Substituting residues in an antibody against ZapA

The target is ZapA, a bacterial cell division protein, here from Synergistota, and the binder is an antibody Fv. The site consists mainly of two target strands, with nearby loops and helices.

Target sequence: MQGEVRRVNVLVGKKTYSILTRLDEQKFKAVLSIVKEAVESVESSVDQEQRLLLGCLKMAYKIEEVTRKLEEALKERA

Starting design: VH: EVQLVESGGGLVQPGGSLRLSCAASGFTFSDYAMHWVRQAPGKGLEWVASIFVGDDVTSYADSVKGRFTISADTSKNTAYLQMNSLRAEDTAVYYCAREREQPLIQFPEIALQYFDYWGQGTLVTVSS VL: DIQMTQSPSSLSASVGDRVTITCRASQSVSSALAWYQQKPGKAPKLLIYSASSLQSGVPSRFSGSRSGTDFTLTISSLQPEDFATYYCQQGIFIPATFGQGTKVEIK

The two are predicted to dock like this:
């Protein structure tokens, strides 16, 4: 599913970036949707750089939570 | 030698059209993003449009969106700016510029827009 | 759009002087800032990219620095060929945006 380098213009929060990626269109849209949800859940009055940091923390919290629950589930099977 | 040579500028009436060309040599054209940047007489620099030549991804300044079209022909190593519905405020020297290549060590990357080589410019004058 | 505000608009200096030009971004642009030199009737020439990285072939008397949203171009010892207009430009957001320019004149 990884292909040639693609350049995609993306709007996240209030700023547009140019991104280079090897993800196909469907996978990139899915990834971008997760990022936008996290970042844009932060009030638009917050500075763009701070919105991005808070978005990263929100996504990381979800990763930590899921990882912990998976580890608990694996212990039950042991 | 990286070289960029613009052509196609001239005098045109308001509402008219021109096509600018930027002939490129000395580098692998399809690996680069190309840009048009203009400078009105006695004024500063204004970014106009960009194209990532390899996949035809374009973007435009709001002041020209809908009127200008950037394109590239890899077989001729040439970028173009089609300018329609020209206005007096479009009068400027138009430069083509190459975006500096950045190391693509990882993906994704943010493409950083630094212009490492410029042509000498072509003058577009829009006057009644 | 990100506004880039340069100061001063112009300055006069003598050969050998240390010259400092500043540029402020209206919002954070990270270190994605370039400096260009433009001589009359010529195209701009890239001097500095990524705030402080010297472009190949540019004399070492040119340097750049960043403090938050404030950026500085320094010419450590002004030479006669440095008579020009200098522009800053942010390169991380679309559209790319330039400062209004700083004209350096030799006394």
């Amino acid at each position: 599913m990884q292909g040639e380098v693609r350049r995609v213009n993306v709007l996240v929060g209030k700023k547009t970036y140019s991104i280079l990626t090897r993800l196909d269109e469907q996978k990139f849209k899915a990834v971008l949707s997760i990022v936008k949800e996290a970042v844009e859940s932060v009030e638009s009055s917050v500075d763009q750089e701070q919105r991005l940091l808070l978005g990263c923390l929100k996504m990381a919290y979800k990763i930590e939570e899921v990882t912990r629950k998976l580890e608990e589930a694996l212990k039950e099977r042991a | 030698e990286v070289q960029l040579v613009e052509s196609g500028g001239g005098l045109v009436q308001p509402g008219g059209s021109l096509r600018l060309s930027c002939a490129a040599s000395g580098f692998t054209f399809s690996d680069y993003a190309m840009h048009w940047v203009r400078q009105a007489p006695g004024k500063g620099l204004e970014w106009v449009a960009s194209i990532f030549v390899g996949d035809d991804v374009t973007s435009y300044a709001d002041s020209v969106k809908g009127r200008f079209t950037i394109s590239a022909d890899t077989s001729k190593n040439t970028a173009y700016l089609q300018m329609n519905s020209l206005r007096a405020e479009d009068t400027a020297v138009y430069y083509c510029a190459r975006e500096r290549e950045q190391p693509l060590i990882q993906f994704p990357e943010i493409a950083l827009q630094y212009f490492d080589y410029w042509g000498q410019g072509t003058l577009v004058t829009v006057s009644s | 759009d990100i506004q880039m505000t340069q100061s001063p608009s112009s300055l006069s200096a003598s050969v050998g002087d240390r010259v400092t030009i500043t540029c402020r971004a209206s919002q954070s642009v990270s270190s994605a800032l370039a400096w260009y030199q433009q001589k009359p009737g010529k195209a701009p020439k890239l001097l500095i990219y990524s705030a402080s990285s010297l472009q190949s072939g540019v004399p070492s008397r040119f340097s750049g620095s960043r403090s938050g949203t404030d950026f500085t171009l320094t010419i450590s010892s002004l030479q006669p060929e440095d008579f020009a207009t200098y522009y800053c430009q942010q390169g991380i957001f679309i559209p790319a945006t330039f400062g209004q320019g700083t004209k350096v004149e030799i006394k």

The strands span R6 to N9 and K15 to T21. Binder residues are labelled heavy or light, while unlabelled residues are the target's. Numbering is sequential along each chain, placing heavy 52 to 59 in CDR-H2, heavy 99 to 111 in CDR-H3 and light 92 to 94 in CDR-L3. Every structure and effect on binding here is computed, not measured. Each step modifies the best design so far and is compared with it.

Q: After heavy F52L/S59D/L104M, how well is the starting design predicted to bind?

A: Probably far less well, so the start is kept. Heavy F52 rests against R7, while heavy S59 and L104 only graze N9 and L20. Losing an aromatic ring beside arginine may matter, but the variant has no reliable modelled placement to confirm it.

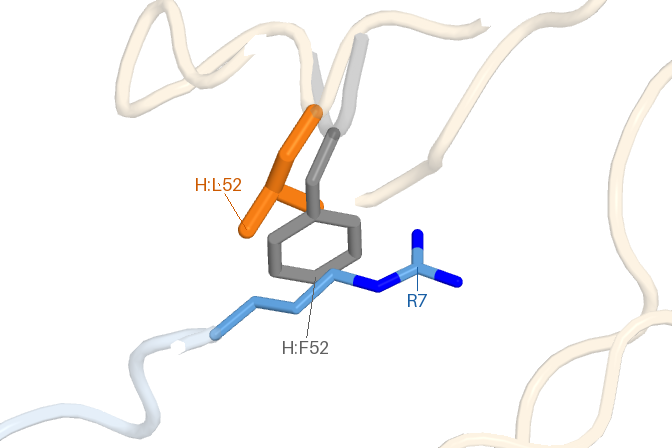
Heavy F52L beside R7, with the old side chain gray, the new one orange and target residues blue. The close-ups each come from a single predicted structure, whose polar contacts are dashed; some don't hold up in repeat predictions, and the text doesn't count them.

Q: How would predicted binding shift with heavy F52M/E99V/F107Y?

A: It would likely weaken greatly, and the start stays. R7 loses two partners, the ring of heavy F52 and the salt bridge from heavy E99, which is a plausible cause. Heavy F107, lying against V5 and L20 to R22, gains a hydroxyl. The new contacts cannot be placed with confidence.

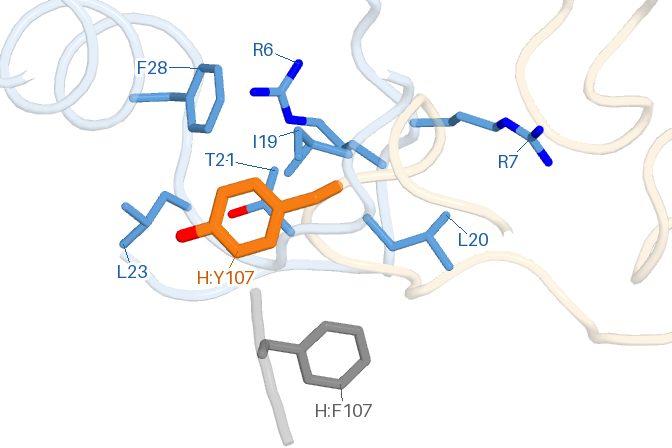
Heavy F107Y near L20, T21 and L23, with the variant laid onto the earlier design's pose.

Q: Would heavy V57S/P108M with light I94L make a stronger or weaker binder?

A: Stronger, by prediction, and this becomes the best design so far. Heavy V57 merely leans on R7, whereas serine hydrogen-bonds to its backbone. Heavy P108 skims I19 and L20, but the longer methionine reaches I19, T21, L23 and F28, a largely hydrophobic patch. Light L94 keeps its backbone bond to T16 while losing S18. Heavy F107 gains backbone bonds to T21 and R22, and heavy T58 loses one to N9. Any of the three substitutions could contribute.

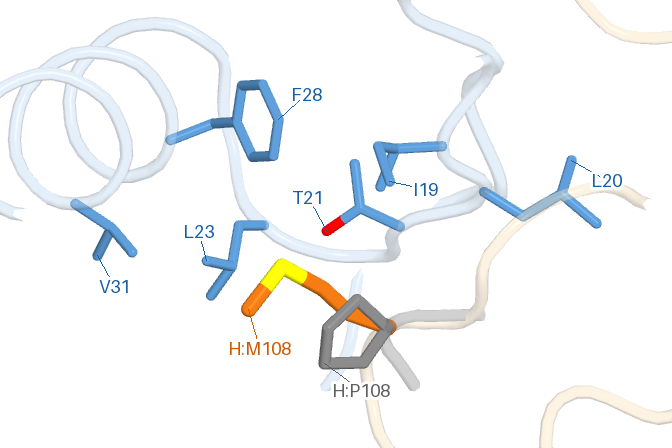
Heavy P108M among I19, T21, L23 and F28.

Q: Could heavy D55Y with light F93Y/L94V boost predicted affinity?

A: No, the variant is predicted to bind less well and is dropped. Heavy Y55 still touches R6 but lacks aspartate's hydrogen bond to the R7 backbone. The shorter light V94 holds T16 but loses N9. Light Y93 meets K15 and Y17 just as phenylalanine does, so the other two substitutions look more suspect.

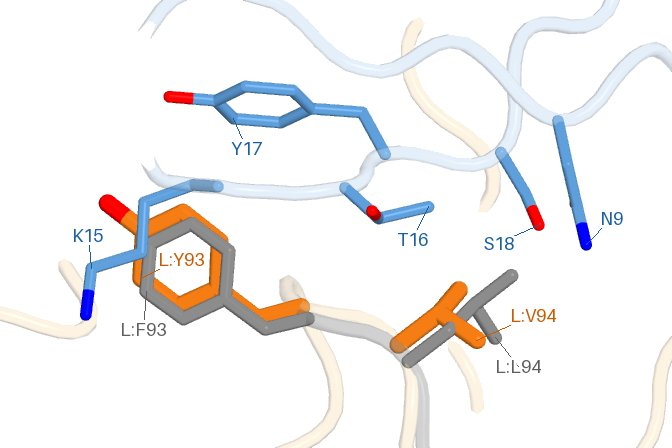
Light F93Y/L94V beside N9, K15, T16 and Y17.

Q: Would heavy I110V/A111L with light F93L be a step backward?

A: Yes, predicted binding worsens sharply, so the step 3 design stays. Heavy I110 only brushes Y17 to I19, but heavy A111 sits against S18 and L20, bonded backbone to backbone with S18. Leucine may crowd that spot, and light L93 removes the ring against K15 and Y17. With no dependable placement, both explanations are guesses.

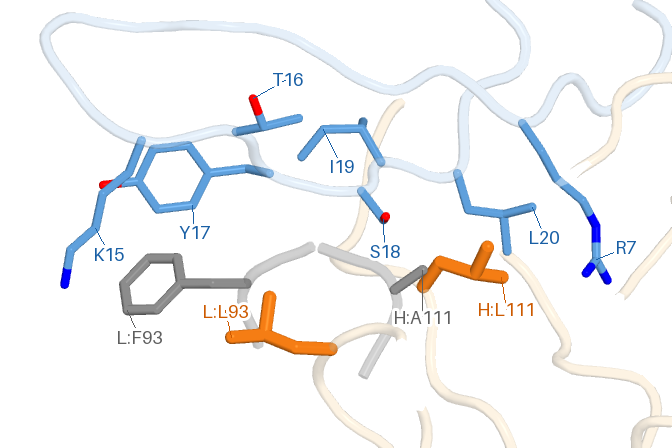
Heavy A111L and light F93L near K15, Y17, S18 and L20.

Q: After heavy D55N/Q106G/A111V, how well is the antibody expected to bind?

A: Probably better, and all three carry forward. Heavy N55 preserves the R6 contact and R7 backbone bond without a charge. Heavy Q106 has no lasting contact, but glycine, perhaps through its flexibility, forms a backbone bond to R22, as heavy L104 now does too. Heavy V111 keeps the S18 bond and adds contact with R7 and I19, suggesting room for a compact branched side chain. Heavy T58 regains N9.

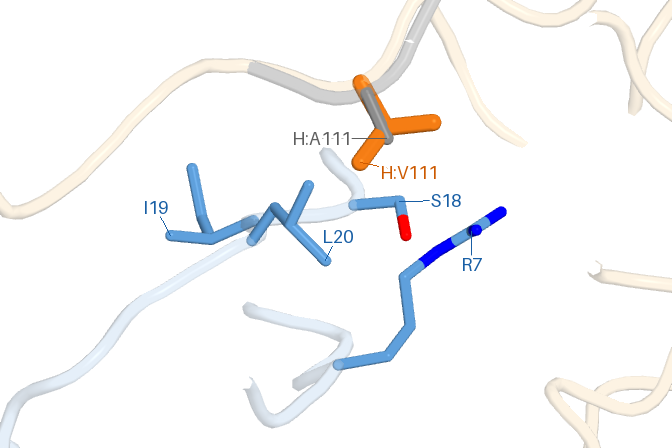
Heavy A111V against R7, S18, I19 and L20.

Q: How would computed binding shift with heavy F107G/M108L/V111A?

A: It would likely weaken, leaving the step 6 design in place. Heavy G107 keeps the backbone bonds to T21 and R22. Heavy L108 trades I19 for L23, heavy A111 gives up R7 and I19, and heavy L104 loses its bond to R22. Thinner packing and a looser loop may together explain the decline.

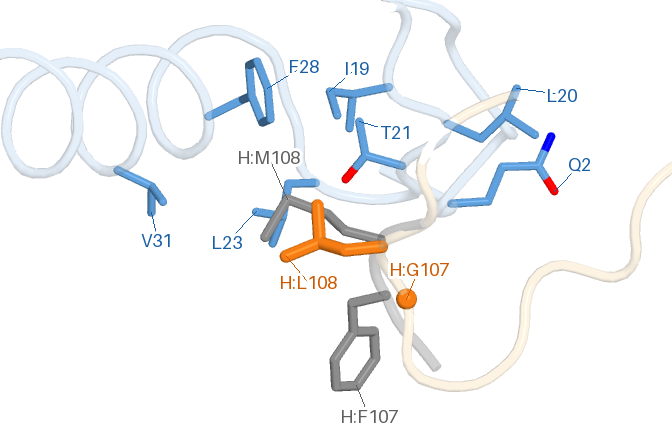
Heavy F107G/M108L near I19, T21, L23 and F28.

Q: Would heavy M108F/V111A with light I92L make a stronger or weaker binder?

A: Neither; the prediction is comparable, and nothing is adopted. Heavy F108 covers methionine's patch plus L23. Heavy A111 again loses R7 and I19, heavy F107 loses its backbone bond to R22, and light 92 stays marginal near T16. Either the ring offsets those losses or alanine costs little.

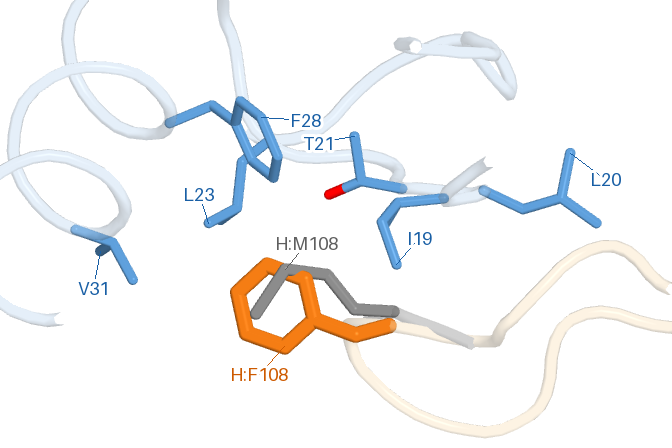
Heavy M108F among I19, T21, L23 and F28.

Q: Could heavy N55R/M108L/V111W boost predicted affinity?

A: No, predicted binding drops severely, and the variant is discarded. No trustworthy complex emerges. Heavy R55 would put positive charge beside R6 and R7, and heavy W111 would need far more space than valine against S18 to L20. Both seem harsher than exchanging hydrophobic residues at heavy 108, near T21 and F28.

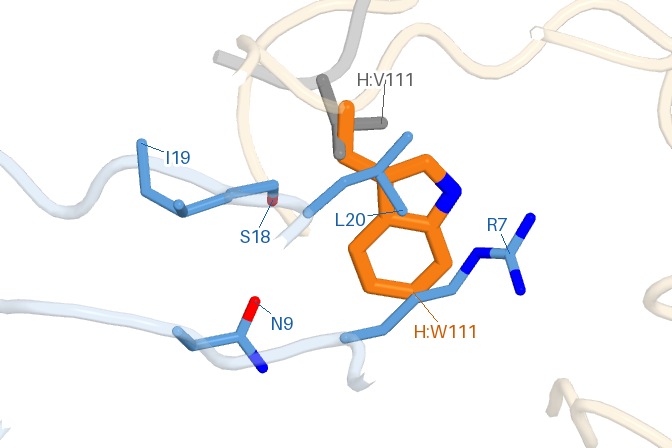
Heavy V111W near R7, S18, I19 and L20.

Q: Would heavy S59Y/F107Q/E109V be a step backward?

A: No, it is a predicted step forward and the new best design so far. Heavy S59 hardly reaches N9, while tyrosine lies against both N9 and T16. Heavy Q107 retains the T21 and R22 bonds and adds L23. Heavy V109 keeps its backbone bond to L20 and also packs against it, a more natural partner for leucine than glutamate. These gains apparently outweigh heavy M108 losing I19 and F28.

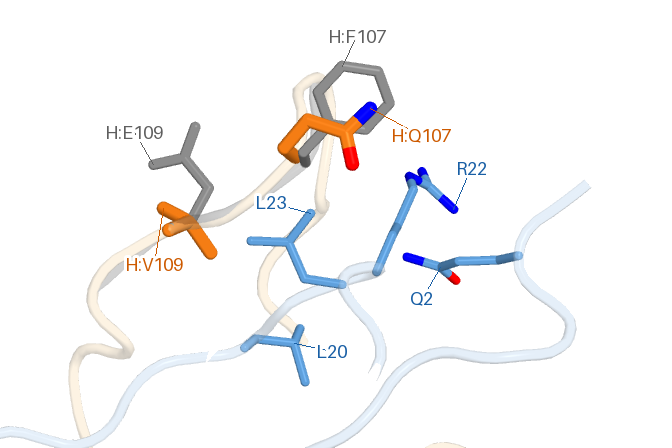
Heavy F107Q/E109V beside L20, R22 and L23.

Q: After heavy F52H/S57T/L104E, how well is the antibody predicted to bind?

A: Probably about as well, so the step 10 design stays. Heavy H52 keeps a ring against R7 but loses L20, and heavy T57 preserves the hydroxyl bond to the R7 backbone. Heavy E104 abandons leucine's contacts with V5 and L20 to R22. Heavy Q102 and I105 pick up L20, and the latter also V5, which may compensate.

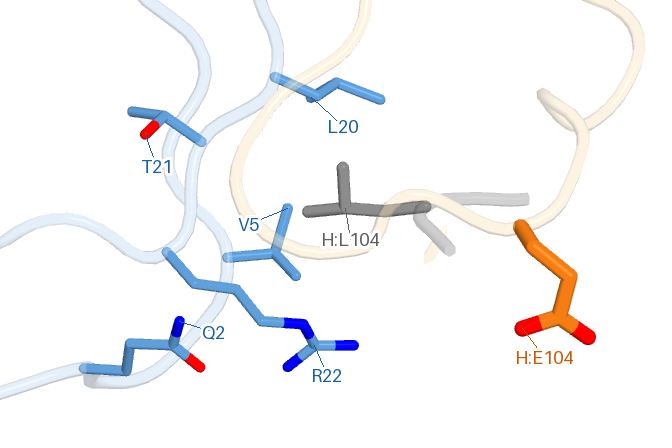
Heavy L104E near V5, L20, T21 and R22.

Q: How would modelled binding shift with heavy N55Y/S57D and light L94S?

A: It would likely weaken, so none is kept. Both heavy substitutions forfeit bonds to the R7 backbone: tyrosine shifts to V5, and aspartate scarcely meets R7 despite its opposite charge. Light S94 keeps T16 but loses N9 and Y17. Heavy Y59 picks up an R7 backbone bond, apparently too little to compensate.

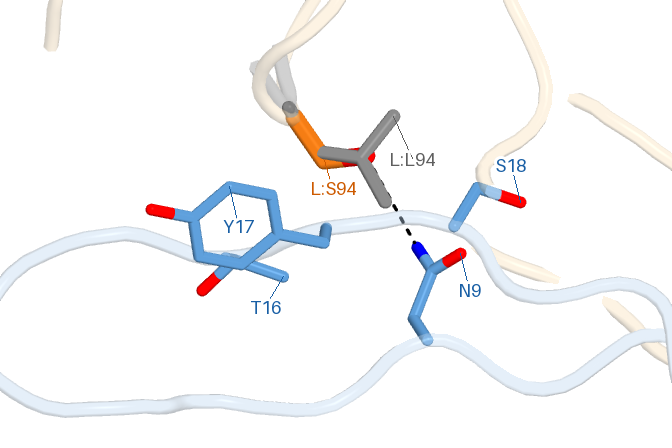
Light L94S beside N9, T16 and Y17.

Q: Would heavy E99Y/V109I/I110T make a stronger or weaker binder?

A: Much weaker, by prediction, and it is set aside. Heavy Y99 cannot form the R7 salt bridge, and heavy T110 puts a polar group where isoleucine meets Y17 and I19. Enlarging heavy V109 beside L20 seems milder, though the complex is too uncertain to assign blame.

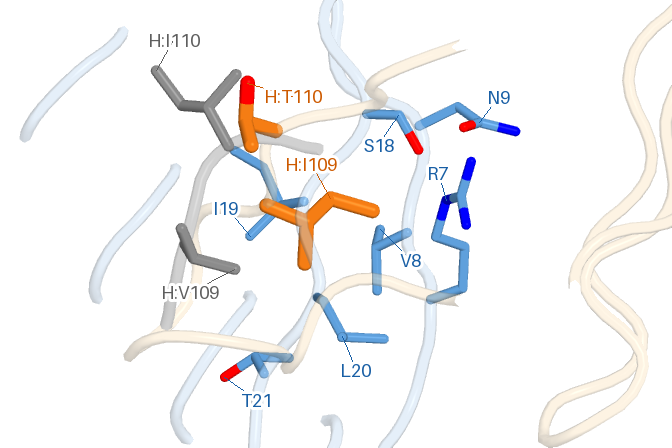
Heavy V109I/I110T near S18, I19 and L20, with the variant laid onto the earlier design's pose.

Q: Could heavy F52E/V111Y with light L94S boost predicted affinity?

A: No, the variant is expected to bind far more weakly and is dropped. Heavy E52 only grazes R7 and loses L20, while light S94 loses its hold on N9, T16 and Y17. Heavy Y111 keeps valine's contacts, yet heavy N55 and S57 both lose their R7 backbone bonds. Tyrosine's bulk or the missing heavy 52 ring may unseat CDR-H2.

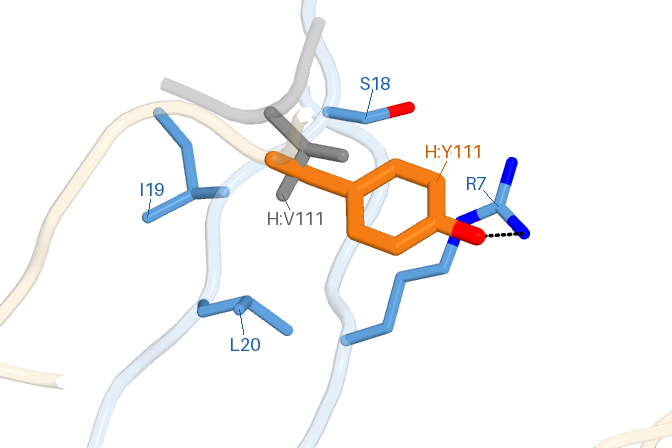
Heavy V111Y against R7, S18, I19 and L20.

Q: Would heavy S57D/Y59R/E99T be a step backward?

A: Yes, predicted binding falls a long way, and the step 10 design stays. Heavy T99 loses the R7 salt bridge, although heavy D57 forms another. Heavy R59 hydrogen-bonds to N9 but gives up T16, and heavy T58 loses its N9 bond. A salt bridge from elsewhere seems unable to rescue this combination.

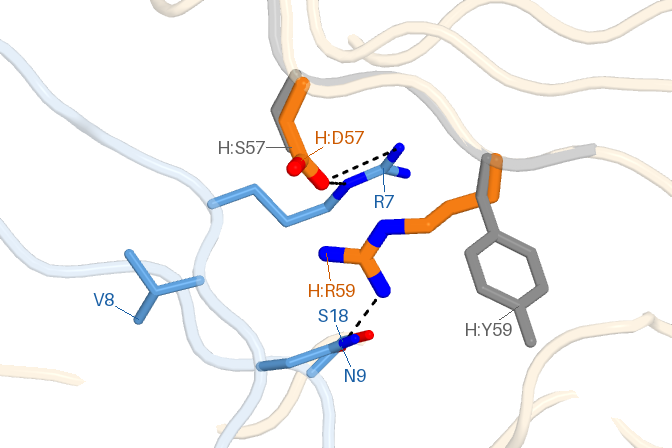
Heavy S57D/Y59R near R7 and N9, with the old binder laid onto the new pose.

Q: After heavy N55W/S57D and light L94T, how well is the antibody expected to bind?

A: Probably less well, so nothing carries forward. Heavy W55 lies along V5 to R7, but bonds to the backbone of V5 instead of R7. Heavy D57 also loses its R7 bond, and light T94 keeps only T16. As in step 12, weaker anchoring at R7 and reduced packing from light 94 may be responsible.

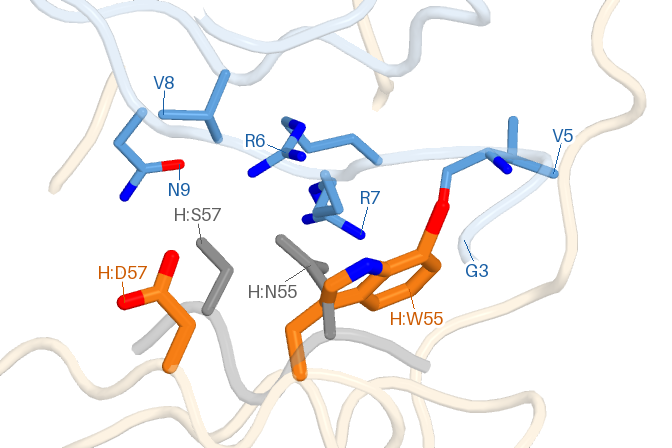
Heavy N55W/S57D along V5, R6 and R7.

Q: How would predicted binding shift with heavy E99Y/G106W/I110Y?

A: It would likely weaken greatly, and the variant is rejected. The R7 salt bridge goes again, while large rings replace the glycine bonded to R22 and the isoleucine against Y17 and I19. Lost charge pairing and crowding are both plausible, but no credible placement distinguishes them.

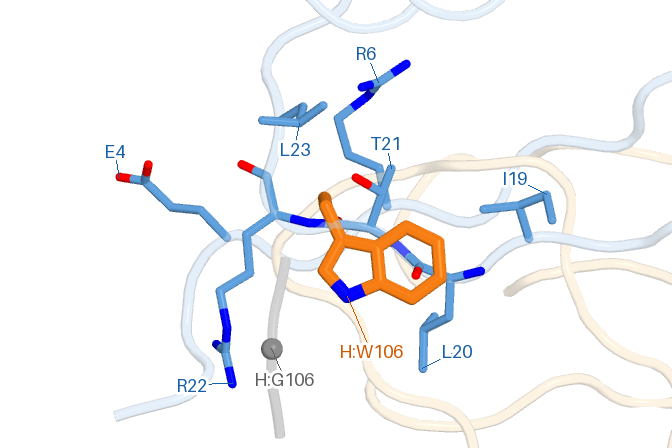
Heavy G106W near T21, R22 and L23, with the variant laid onto the earlier design's pose.

Q: Would heavy S57T/I110L with light I92L make a stronger or weaker binder?

A: Neither; predicted binding is comparable, and the best design so far is unchanged. Heavy T57 again preserves the R7 bond, heavy L110 keeps Y17 but loses I19, and light L92 remains at the fringe of T16 and Y17. Similar size and chemistry probably explain the tolerance.

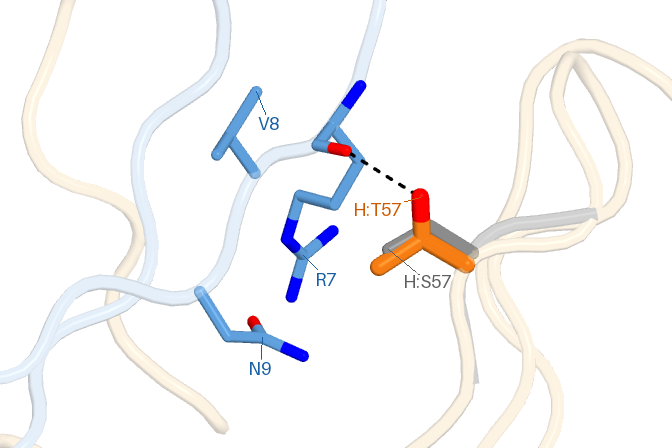
Heavy S57T beside R7, V8 and N9.

The best design overall comes from step 10 and carries heavy D55N/V57S/S59Y/Q106G/F107Q/P108M/E109V/A111V and light I94L. Its interface is confidently modelled, and it is predicted to bind far better than the start.

Final design: VH: EVQLVESGGGLVQPGGSLRLSCAASGFTFSDYAMHWVRQAPGKGLEWVASIFVGNDSTYYADSVKGRFTISADTSKNTAYLQMNSLRAEDTAVYYCAREREQPLIGQMVIVLQYFDYWGQGTLVTVSS VL: DIQMTQSPSSLSASVGDRVTITCRASQSVSSALAWYQQKPGKAPKLLIYSASSLQSGVPSRFSGSRSGTDFTLTISSLQPEDFATYYCQQGIFLPATFGQGTKVEIK

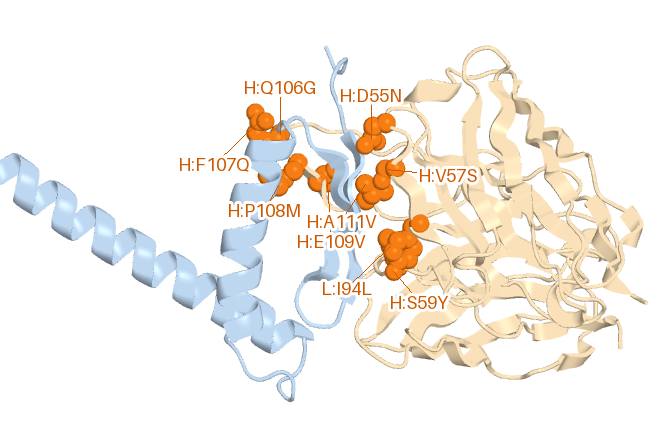
The final complex, with the target pale blue, the binder pale orange and side chains that differ from the start as orange spheres.

Because substitutions always come in groups, each positional preference is an inference. Around R7, the predictions favor glutamate at heavy 99, a ring at heavy 52, and small polar side chains that bond to the target backbone: asparagine or aspartate at heavy 55, and serine or threonine at heavy 57.

Along T16 to R22, they favor backbone hydrogen bonds backed by fitted, mostly hydrophobic side chains. That means valine at heavy 109 and 111, isoleucine or leucine at heavy 110, methionine or perhaps phenylalanine at heavy 108, and glycine and glutamine at heavy 106 and 107. Near N9 and K15 to Y17, they favor tyrosine at heavy 59, phenylalanine at light 93 and leucine at light 94.

They argue against replacing heavy E99, removing the ring at heavy 52, placing large residues at heavy 55 or 111, putting aspartate at heavy 57, or shortening light 94.